The binder covers a mostly helical surface of SigV, an RNA polymerase sigma factor from Paenibacillus, where aromatic and aliphatic side chains lie among charged ones. The starting design is a 94-residue minibinder that meets this surface with its first and fourth helices.

Target sequence: MEVQQEQELEVKLAKKGNHEAFIKLIRPLELQMYNIAKAILRQDEDCADAMQESILKAYKSLPSLRHAPFFKTWLFRILINECNMILRKKSHVVPLLNLDQAEHVTPSLDVNIDLRDAVYRLEEVSRTIIILHYFRDLPLRQIAEMLDLNEGAVKTRLHRARITLSEWLANHRERKVNV

Starting binder: MDDKEIAKEIYLFINILEYMYKQSGIKSEKMERLIAEIISYYREFKRNRDRKYLEKILEELKKLAEEAEKKGDEKLARFIRRIAEDLEELIEES

Here is the predicted structure of the unmutated complex.
Amino acid sequence: MEVQQEQELEVKLAKKGNHEAFIKLIRPLELQMYNIAKAILRQDEDCADAMQESILKAYKSLPSLRHAPFFKTWLFRILINECNMILRKKSHVVPLLNLDQAEHVTPSLDVNIDLRDAVYRLEEVSRTIIILHYFRDLPLRQIAEMLDLNEGAVKTRLHRARITLSEWLANHRERKVNV
Amino acid sequence: MDDKEIAKEIYLFINILEYMYKQSGIKSEKMERLIAEIISYYREFKRNRDRKYLEKILEELKKLAEEAEKKGDEKLARFIRRIAEDLEELIEES
């Protein structure tokens, strides 16, 4: 309502190159952006990189945003895509996974899959849904908006993700015995 | 959804619940007893497929959320309520 109208005005100004208007659009969202990135990436350095790149891309791409009311959803999609790009780059860097990056590699000391490890093994979209729904307490409708999916598709993926996680955890837990 | 798949989803909910309780740092005999009751009802449901245990699990989840609020952990309380809402939906859809 009042916030929506102010956002639409700031989007129009920012599209014309107004830096101050763009900052006004980003600033109230920075904490939520960081929390989303942290849920996906885990490491503060990576979160900062994702946010910086996302803000830069949003600034450059803002003139192509056709519907000002979708600014938040559009921005979060850019952020999620950046987070996924960072995850993909890390999967191609063997030394980062293998060895000397103790803080970036936290293997289970007892060689067991825990919930966090299982969640990170999920397919990209399913992982994002699980993280946002359970660890960020977002309703499925809002998640669907962010991912550009209908709510039914999000619900179906959530159900499948839960079954997959359950099966992975059950196999791991049976090996622990005595539970 | 059949009862076998519901049992798998509840197993995941229990794992998420145990993880979040452990991360909270809370040491509460009452909350641990409620979690143990949830696990016990899950095992009974898995064994005999009696849906009364689904309602019992839901009841204990609501009590557990209240205890998390009493302990001042709003994040844990919201998380438990989210699980309870998802379980309610599974029961209604089955």
């Amino acid at each position: 309502m009042e916030v929506q109208q102010e956002q639409e005005l700031e989007v129009k100004l920012a599209k014309k190159g107004n830096h101050e208007a763009f900052i006004k659009l980003i600033r109230p969202l920075e904490l939520q952006m960081y929390n989303i990135a942290k849920a996906i990436l885990r490491q503060d350095e990576d979160c900062a990189d994702a946010m910086q790149e996302s803000i830069l891309k949003a600034y450059k791409s803002l003139p192509s945003l056709r519907h000002a009311p979708f600014f938040k959803t559009w921005l979060f999609r850019i952020l999620i895509n950046e987070c996924n790009m960072i995850l993909r780059k890390k999967s191609h860097v063997v030394p980062l996974l293998n060895l000397d990056q103790a803080e970036h590699v936290t293997p289970s000391l007892d060689v067991n899959i825990d919930l966090r490890d299982a969640v990170y093994r999920l397919e990209e979209v399913s992982r994002t849904i699980i993280i946002l729904h359970y660890f960020r307490d977002l309703p499925l409708r809002q998640i669907a908006e962010m991912l550009d999916l209908n709510e039914g598709a999000v619900k179906t993926r959530l159900h499948r993700a839960r079954i997959t996680l359950s099966e992975w955890l059950a196999n791991h837990r049976e090996r622990k015995v005595n539970v | 959804m059949d009862d076998k798949e519901i049992a798998k989803e509840i197993y995941l909910f229990i794992n998420i619940l145990e993880y979040m309780y452990k991360q909270s740092g809370i040491k509460s005999e009452k909350m641990e007893r409620l979690i143990a009751e949830i696990i016990s009802y899950y095992r009974e449901f898995k064994r005999n497929r009696d849906r009364k245990y689904l309602e019992k699990i839901l009841e204990e989840l609501k009590k557990l959320a209240e205890e998390a609020e009493k302990k001042g952990d709003e994040k844990l309380a919201r998380f438990i309520r989210r699980i309870a809402e998802d379980l309610e939906e599974l029961i209604e859809e089955s």

All structures and outcomes here are computed, and no experiment backs them. Each trial makes one or more swaps in the binder and is compared with the baseline, the best design up to that point.

## Trial 1: positions 9, 78 and 82

What do E9→W, R78→K and R82→H do together? They are predicted to destabilize the complex severely, leaving no reliable pose. In the baseline, E9 on helix 1 forms a salt bridge with target R162, while both arginines on helix 4 pair with target D137. Lost charge pairing or tryptophan's bulk could be responsible, but no swap is isolated.

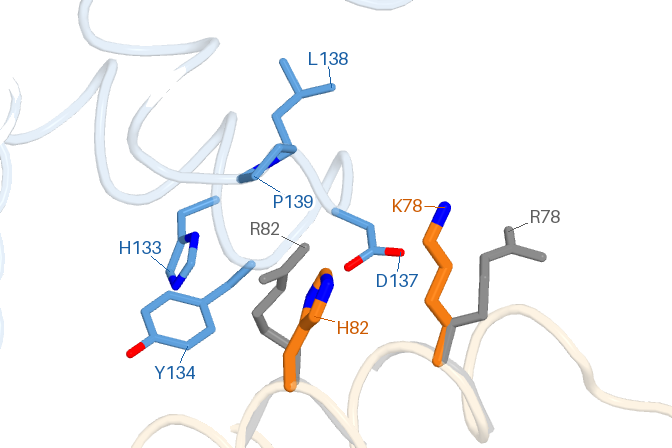
R82→H and R78→K overlaid on the baseline pose near target H133, Y134 and D137, with old side chains gray, new ones orange and target residues blue. Only one of the repeated predictions is pictured each time, with dashes for its possible hydrogen bonds; the discussion ignores those that don't recur across predictions.

## Trial 2: position 16

How does I16→L fare? It is predicted to stabilize the complex and joins the baseline. Both side chains rest against target L115 and Y134 from helix 1, so the contacts alone do not explain the gain. Leucine may fit the patch better, and it generally suits a helix better than isoleucine.

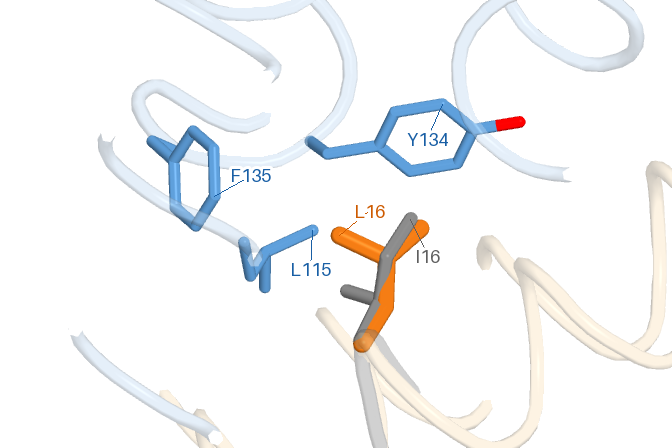
I16→L beside target L115, Y134 and F135, with the old binder overlaid on the new pose.

## Trial 3: positions 5, 8 and 78

What follows from E5→L, K8→R and R78→T? The model predicts a less stable complex, so the baseline stays. R8 keeps the salt bridge to target E167 but loses lysine's packing and its backbone hydrogen bond with target S166. T78 touches target D137 without pairing with its charge, and L5 makes no lasting contact. Any of these could contribute.

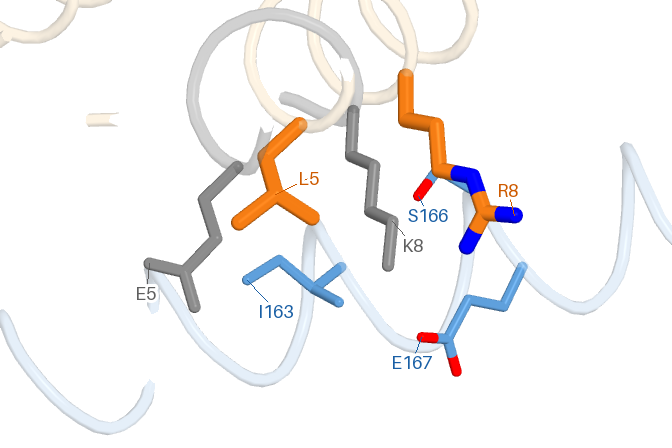
K8→R and E5→L near target I163, S166 and E167.

## Trial 4: position 23

Does Q23→G matter? Predicted stability is essentially unchanged, and glutamine stays. Neither residue keeps in contact with the target from this spot on helix 1, so removing the side chain probably takes little from the interface.

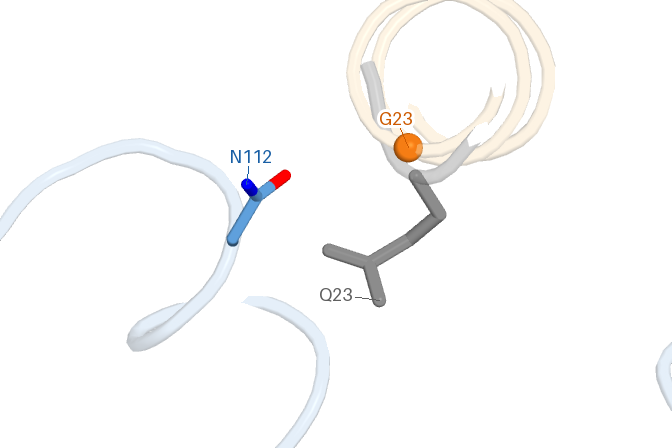
Q23→G near target N112.

## Trial 5: position 16

What about L16→M? The complex is predicted to be about as stable, and leucine remains. Methionine lies against the same target residues, L115 and Y134, suggesting that a flexible hydrophobic side chain of similar size can do the same job.

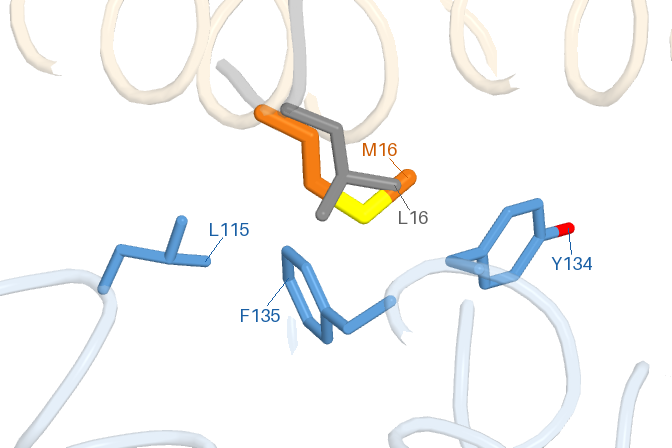
L16→M beside target L115, Y134 and F135.

## Trial 6: positions 22, 82 and 90

How do K22→R, R82→M and L90→V play out? They leave predicted stability about level and are not kept. Positions 22 and 90 only graze the target, before and after. M82 gives up arginine's salt bridge and hydrogen bond to target D137 but still lies against H133, Y134 and D137, hinting that packing matters more here than charge.

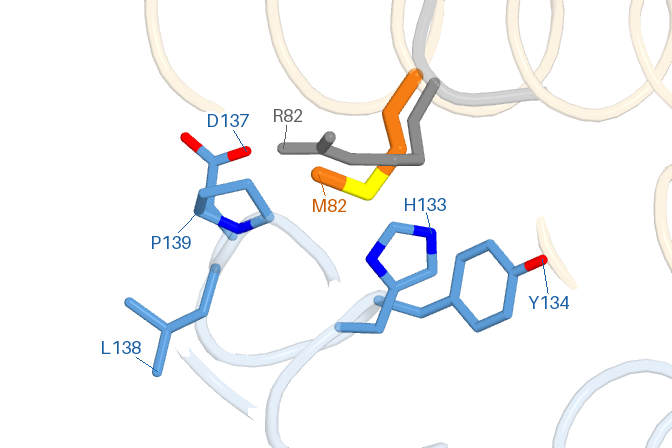
R82→M beside target H133, Y134 and D137.

## Trial 7: positions 1, 89 and 90

What is the effect of M1→K, E89→D and L90→I? Predicted stability hardly moves, and the baseline holds. The binder's first residue loses touch with target H159, the shorter D89 no longer reaches target K155, and position 90 still just brushes target R162. The lost contacts may be dispensable, or offset as binder L16 reaches target F135.

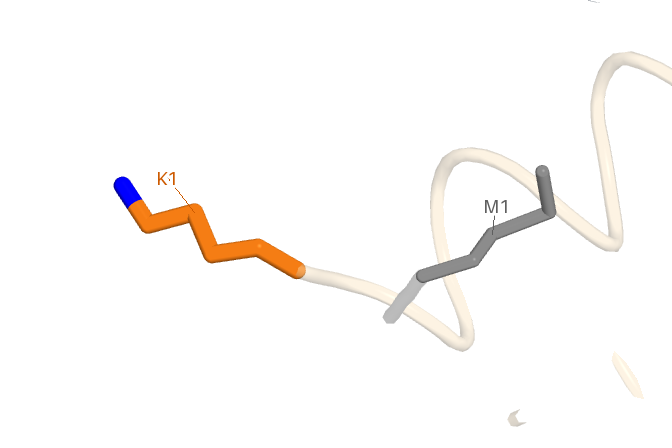
M1→K, with the old binder overlaid on the new pose and no target residue close enough to draw.

## Trial 8: positions 5, 13 and 16

What happens with E5→D, F13→M and L16→K? A large destabilization is predicted, with no dependable pose. In the baseline, E5 skims target I163, F13 leans on R162, and L16 covers L115 and Y134. Putting a charge on that hydrophobic patch is a plausible cause, though the other swaps may share the blame.

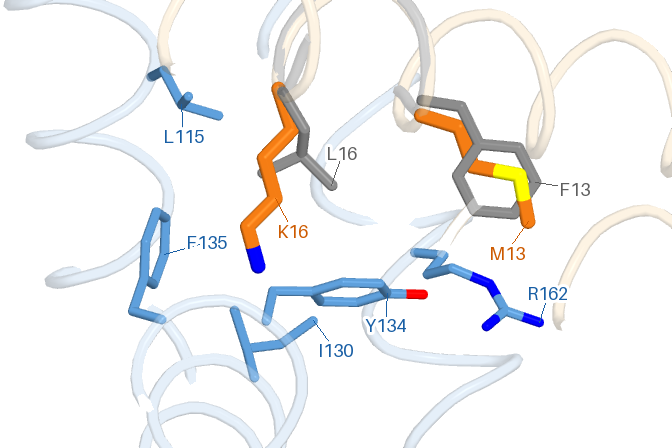
L16→K and F13→M overlaid on the baseline pose near target L115, Y134, F135 and R162.

## Trial 9: positions 19, 83 and 90

Where do Y19→A, I83→F and L90→M lead? They are predicted to destabilize the complex greatly, and its arrangement becomes uncertain. Baseline Y19 covers target L115 and F135, I83 meets Y134, and L90 is peripheral. Alanine would remove aromatic packing and phenylalanine might crowd Y134, but these effects cannot be separated.

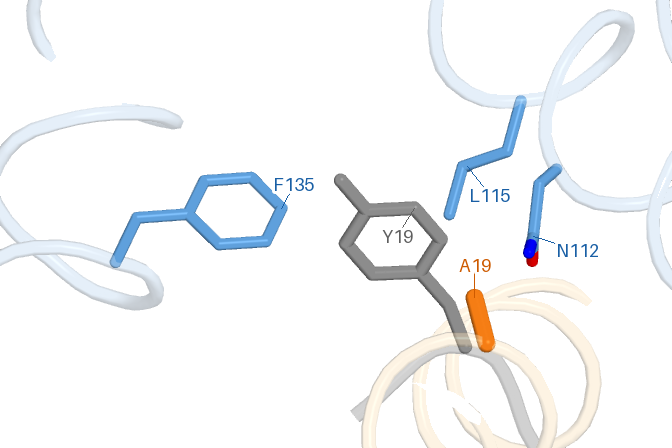
Y19→A overlaid on the baseline pose near target N112, L115 and F135.

## Trial 10: positions 9, 79 and 82

How does the binder take E9→W, F79→W and R82→E? The predicted complex is far less stable, with no trustworthy pose. The tryptophans add bulk where E9 meets target R162 and F79 meets Y134. E82 would face target D137 with a like charge. Crowding and repulsion are both possible explanations.

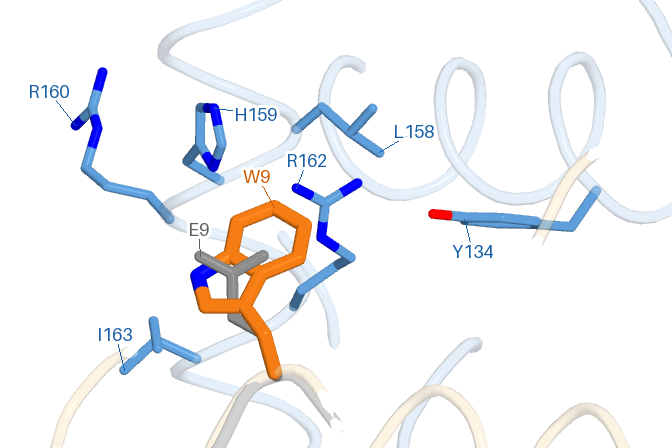
E9→W overlaid on the baseline pose near target H159, R162 and I163.

## Trial 11: positions 1, 79 and 82

What comes of M1→P, F79→N and R82→V? Together they are predicted to stabilize the complex, and all enter the baseline. P1 lets go of target H159, and N79 only brushes Y134 and D137. V82 keeps arginine's packing against target H133, Y134 and D137 without its polar bonds.

Meanwhile, binder L16, Y19 and M20 gain contact with target F135, R116 and Y134, respectively. Smaller side chains on helix 4 may let helix 1 settle closer, though no single swap can be credited.

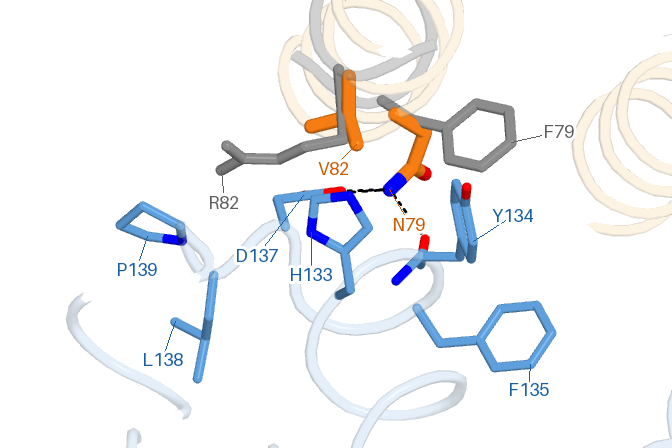
R82→V and F79→N near target H133, Y134, F135 and D137.

## Trial 12: positions 9, 12 and 19

What do E9→K, L12→Q and Y19→F bring? The prediction is a sharply destabilized complex with no well-defined pose. K9 would put a positive charge where glutamate pairs with target R162. Q12 makes a nonpolar contact with target R162 and L165 polar, and F19 lacks tyrosine's hydroxyl near target R116. Their separate costs are unknown.

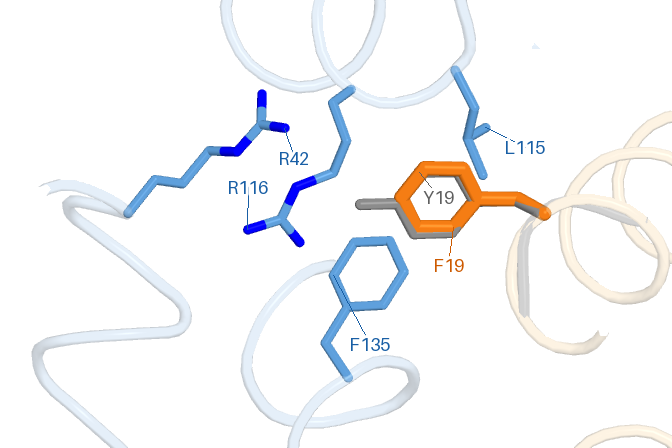
Y19→F overlaid on the baseline pose near target R42, L115, R116 and F135.

## Trial 13: positions 23, 75 and 77

How do Q23→E, K75→Q and A77→E turn out? A more stable complex is predicted, and this becomes the baseline. E23 forms a salt bridge with target R42, where glutamine had no lasting partner. K75 bonded to the backbone of target F135 but sat near the positive R136; neutral Q75 hydrogen-bonds to R136 and D137. Position 77 stays off the interface. Better charge matching probably helps, though the swaps are not tested singly.

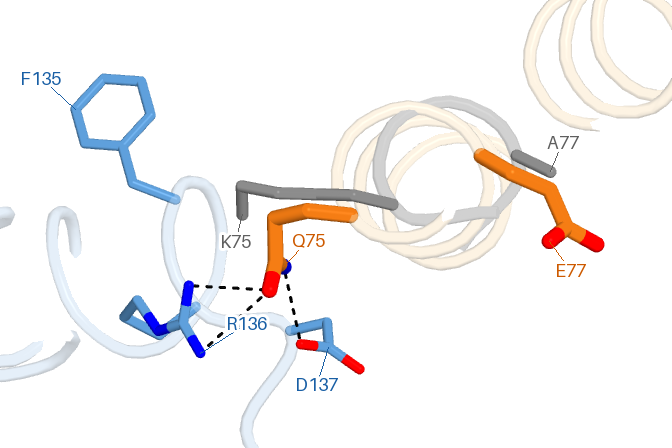
K75→Q and A77→E near target F135, R136 and D137.

## Trial 14: position 82

What does V82→F change? It is predicted to destabilize the complex, so valine stays. The ring keeps contact with target H133 and D137 and reaches L138 and P139, but leaves Y134. Binder K8 and E9 also lose contact with target I163, suggesting that the rigid bulk shifts the binder.

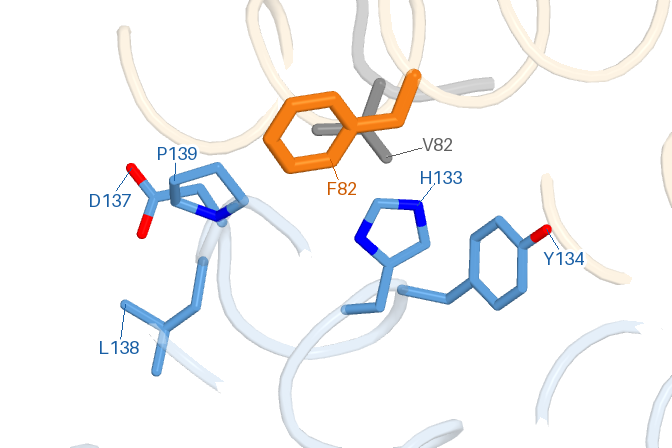
V82→F beside target H133, Y134, D137, L138 and P139.

## Trial 15: position 46

Does K46→L make a difference? The swap is neutral for predicted stability and is not adopted. On helix 2, neither side chain holds a target contact. The salt bridge from binder E93 to target K155 disappears at little apparent cost.

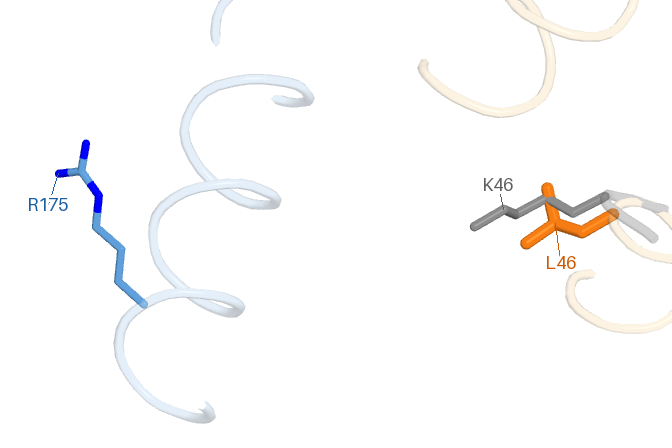
K46→L near target R175.

## Trial 16: position 16

What is the result of L16→S? It is predicted to destabilize the complex heavily and is dropped. Leucine spans target L115, Y134 and F135, whereas serine only grazes L115. The small polar side chain probably leaves this hydrophobic patch unfilled.

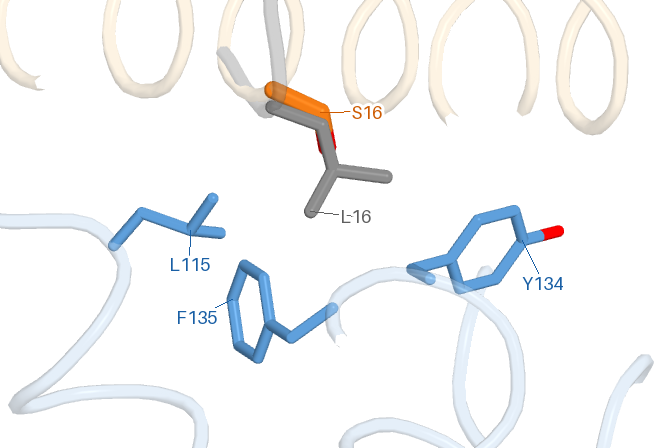
L16→S beside target L115, Y134 and F135.

## Trial 17: position 9

And E9→M? Predicted stability stays much the same, so glutamate remains. Methionine loses the salt bridge to target R162 but still lies along R162 and I163. The charge pair therefore seems optional when a slender side chain preserves the packing.

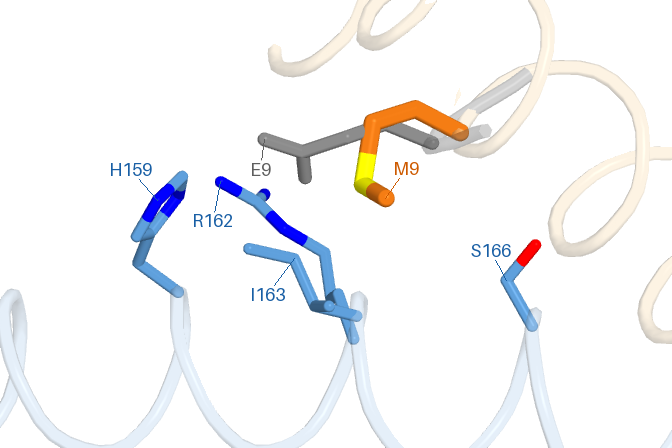
E9→M near target H159, R162, I163 and S166.

## What the target wants

The best design comes from trial 13 and is predicted, with a confident interface, to form a far more stable complex than the start. It carries M1→P, I16→L, Q23→E, K75→Q, A77→E, F79→N and R82→V.

Final binder: PDDKEIAKEIYLFINLLEYMYKESGIKSEKMERLIAEIISYYREFKRNRDRKYLEKILEELKKLAEEAEKKGDEQLERNIRVIAEDLEELIEES

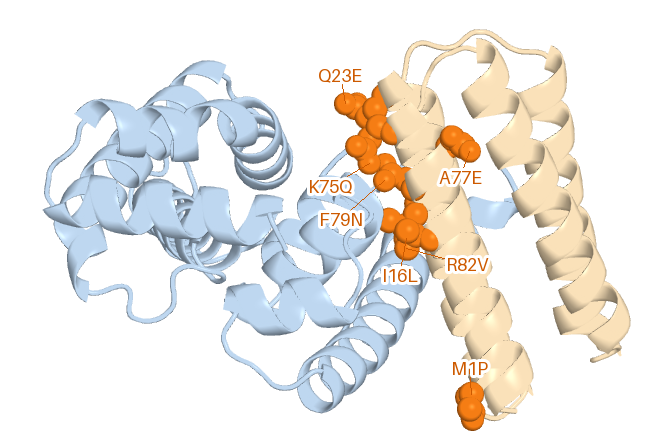
The whole final complex, with the target pale blue, the binder pale orange and side chains that differ from the start as orange spheres.

The predictions favor hydrophobic cover for target L115, Y134 and F135. Binder position 16 has the clearest preference: leucine or methionine, ahead of isoleucine and far ahead of serine. Binder F13, Y19, M20 and I83 share this patch, and L12 covers target L165, though none is tested alone. At binder position 82, valine is favored over phenylalanine, and a positive charge appears unnecessary.

Around that core, the favored design matches polar partners: binder K8 with target E167, E23 with R42, Q75 with R136, R78 with D137, and the unvaried D86 with H133, Y134 and R162. Binder position 9 accepts glutamate or methionine.

The predictions argue against a small polar residue at binder position 16 and a bulky ring at 82. From combined swaps alone, they also caution against tryptophan at 9, lysine at 16, and like charges facing target R162 or D137.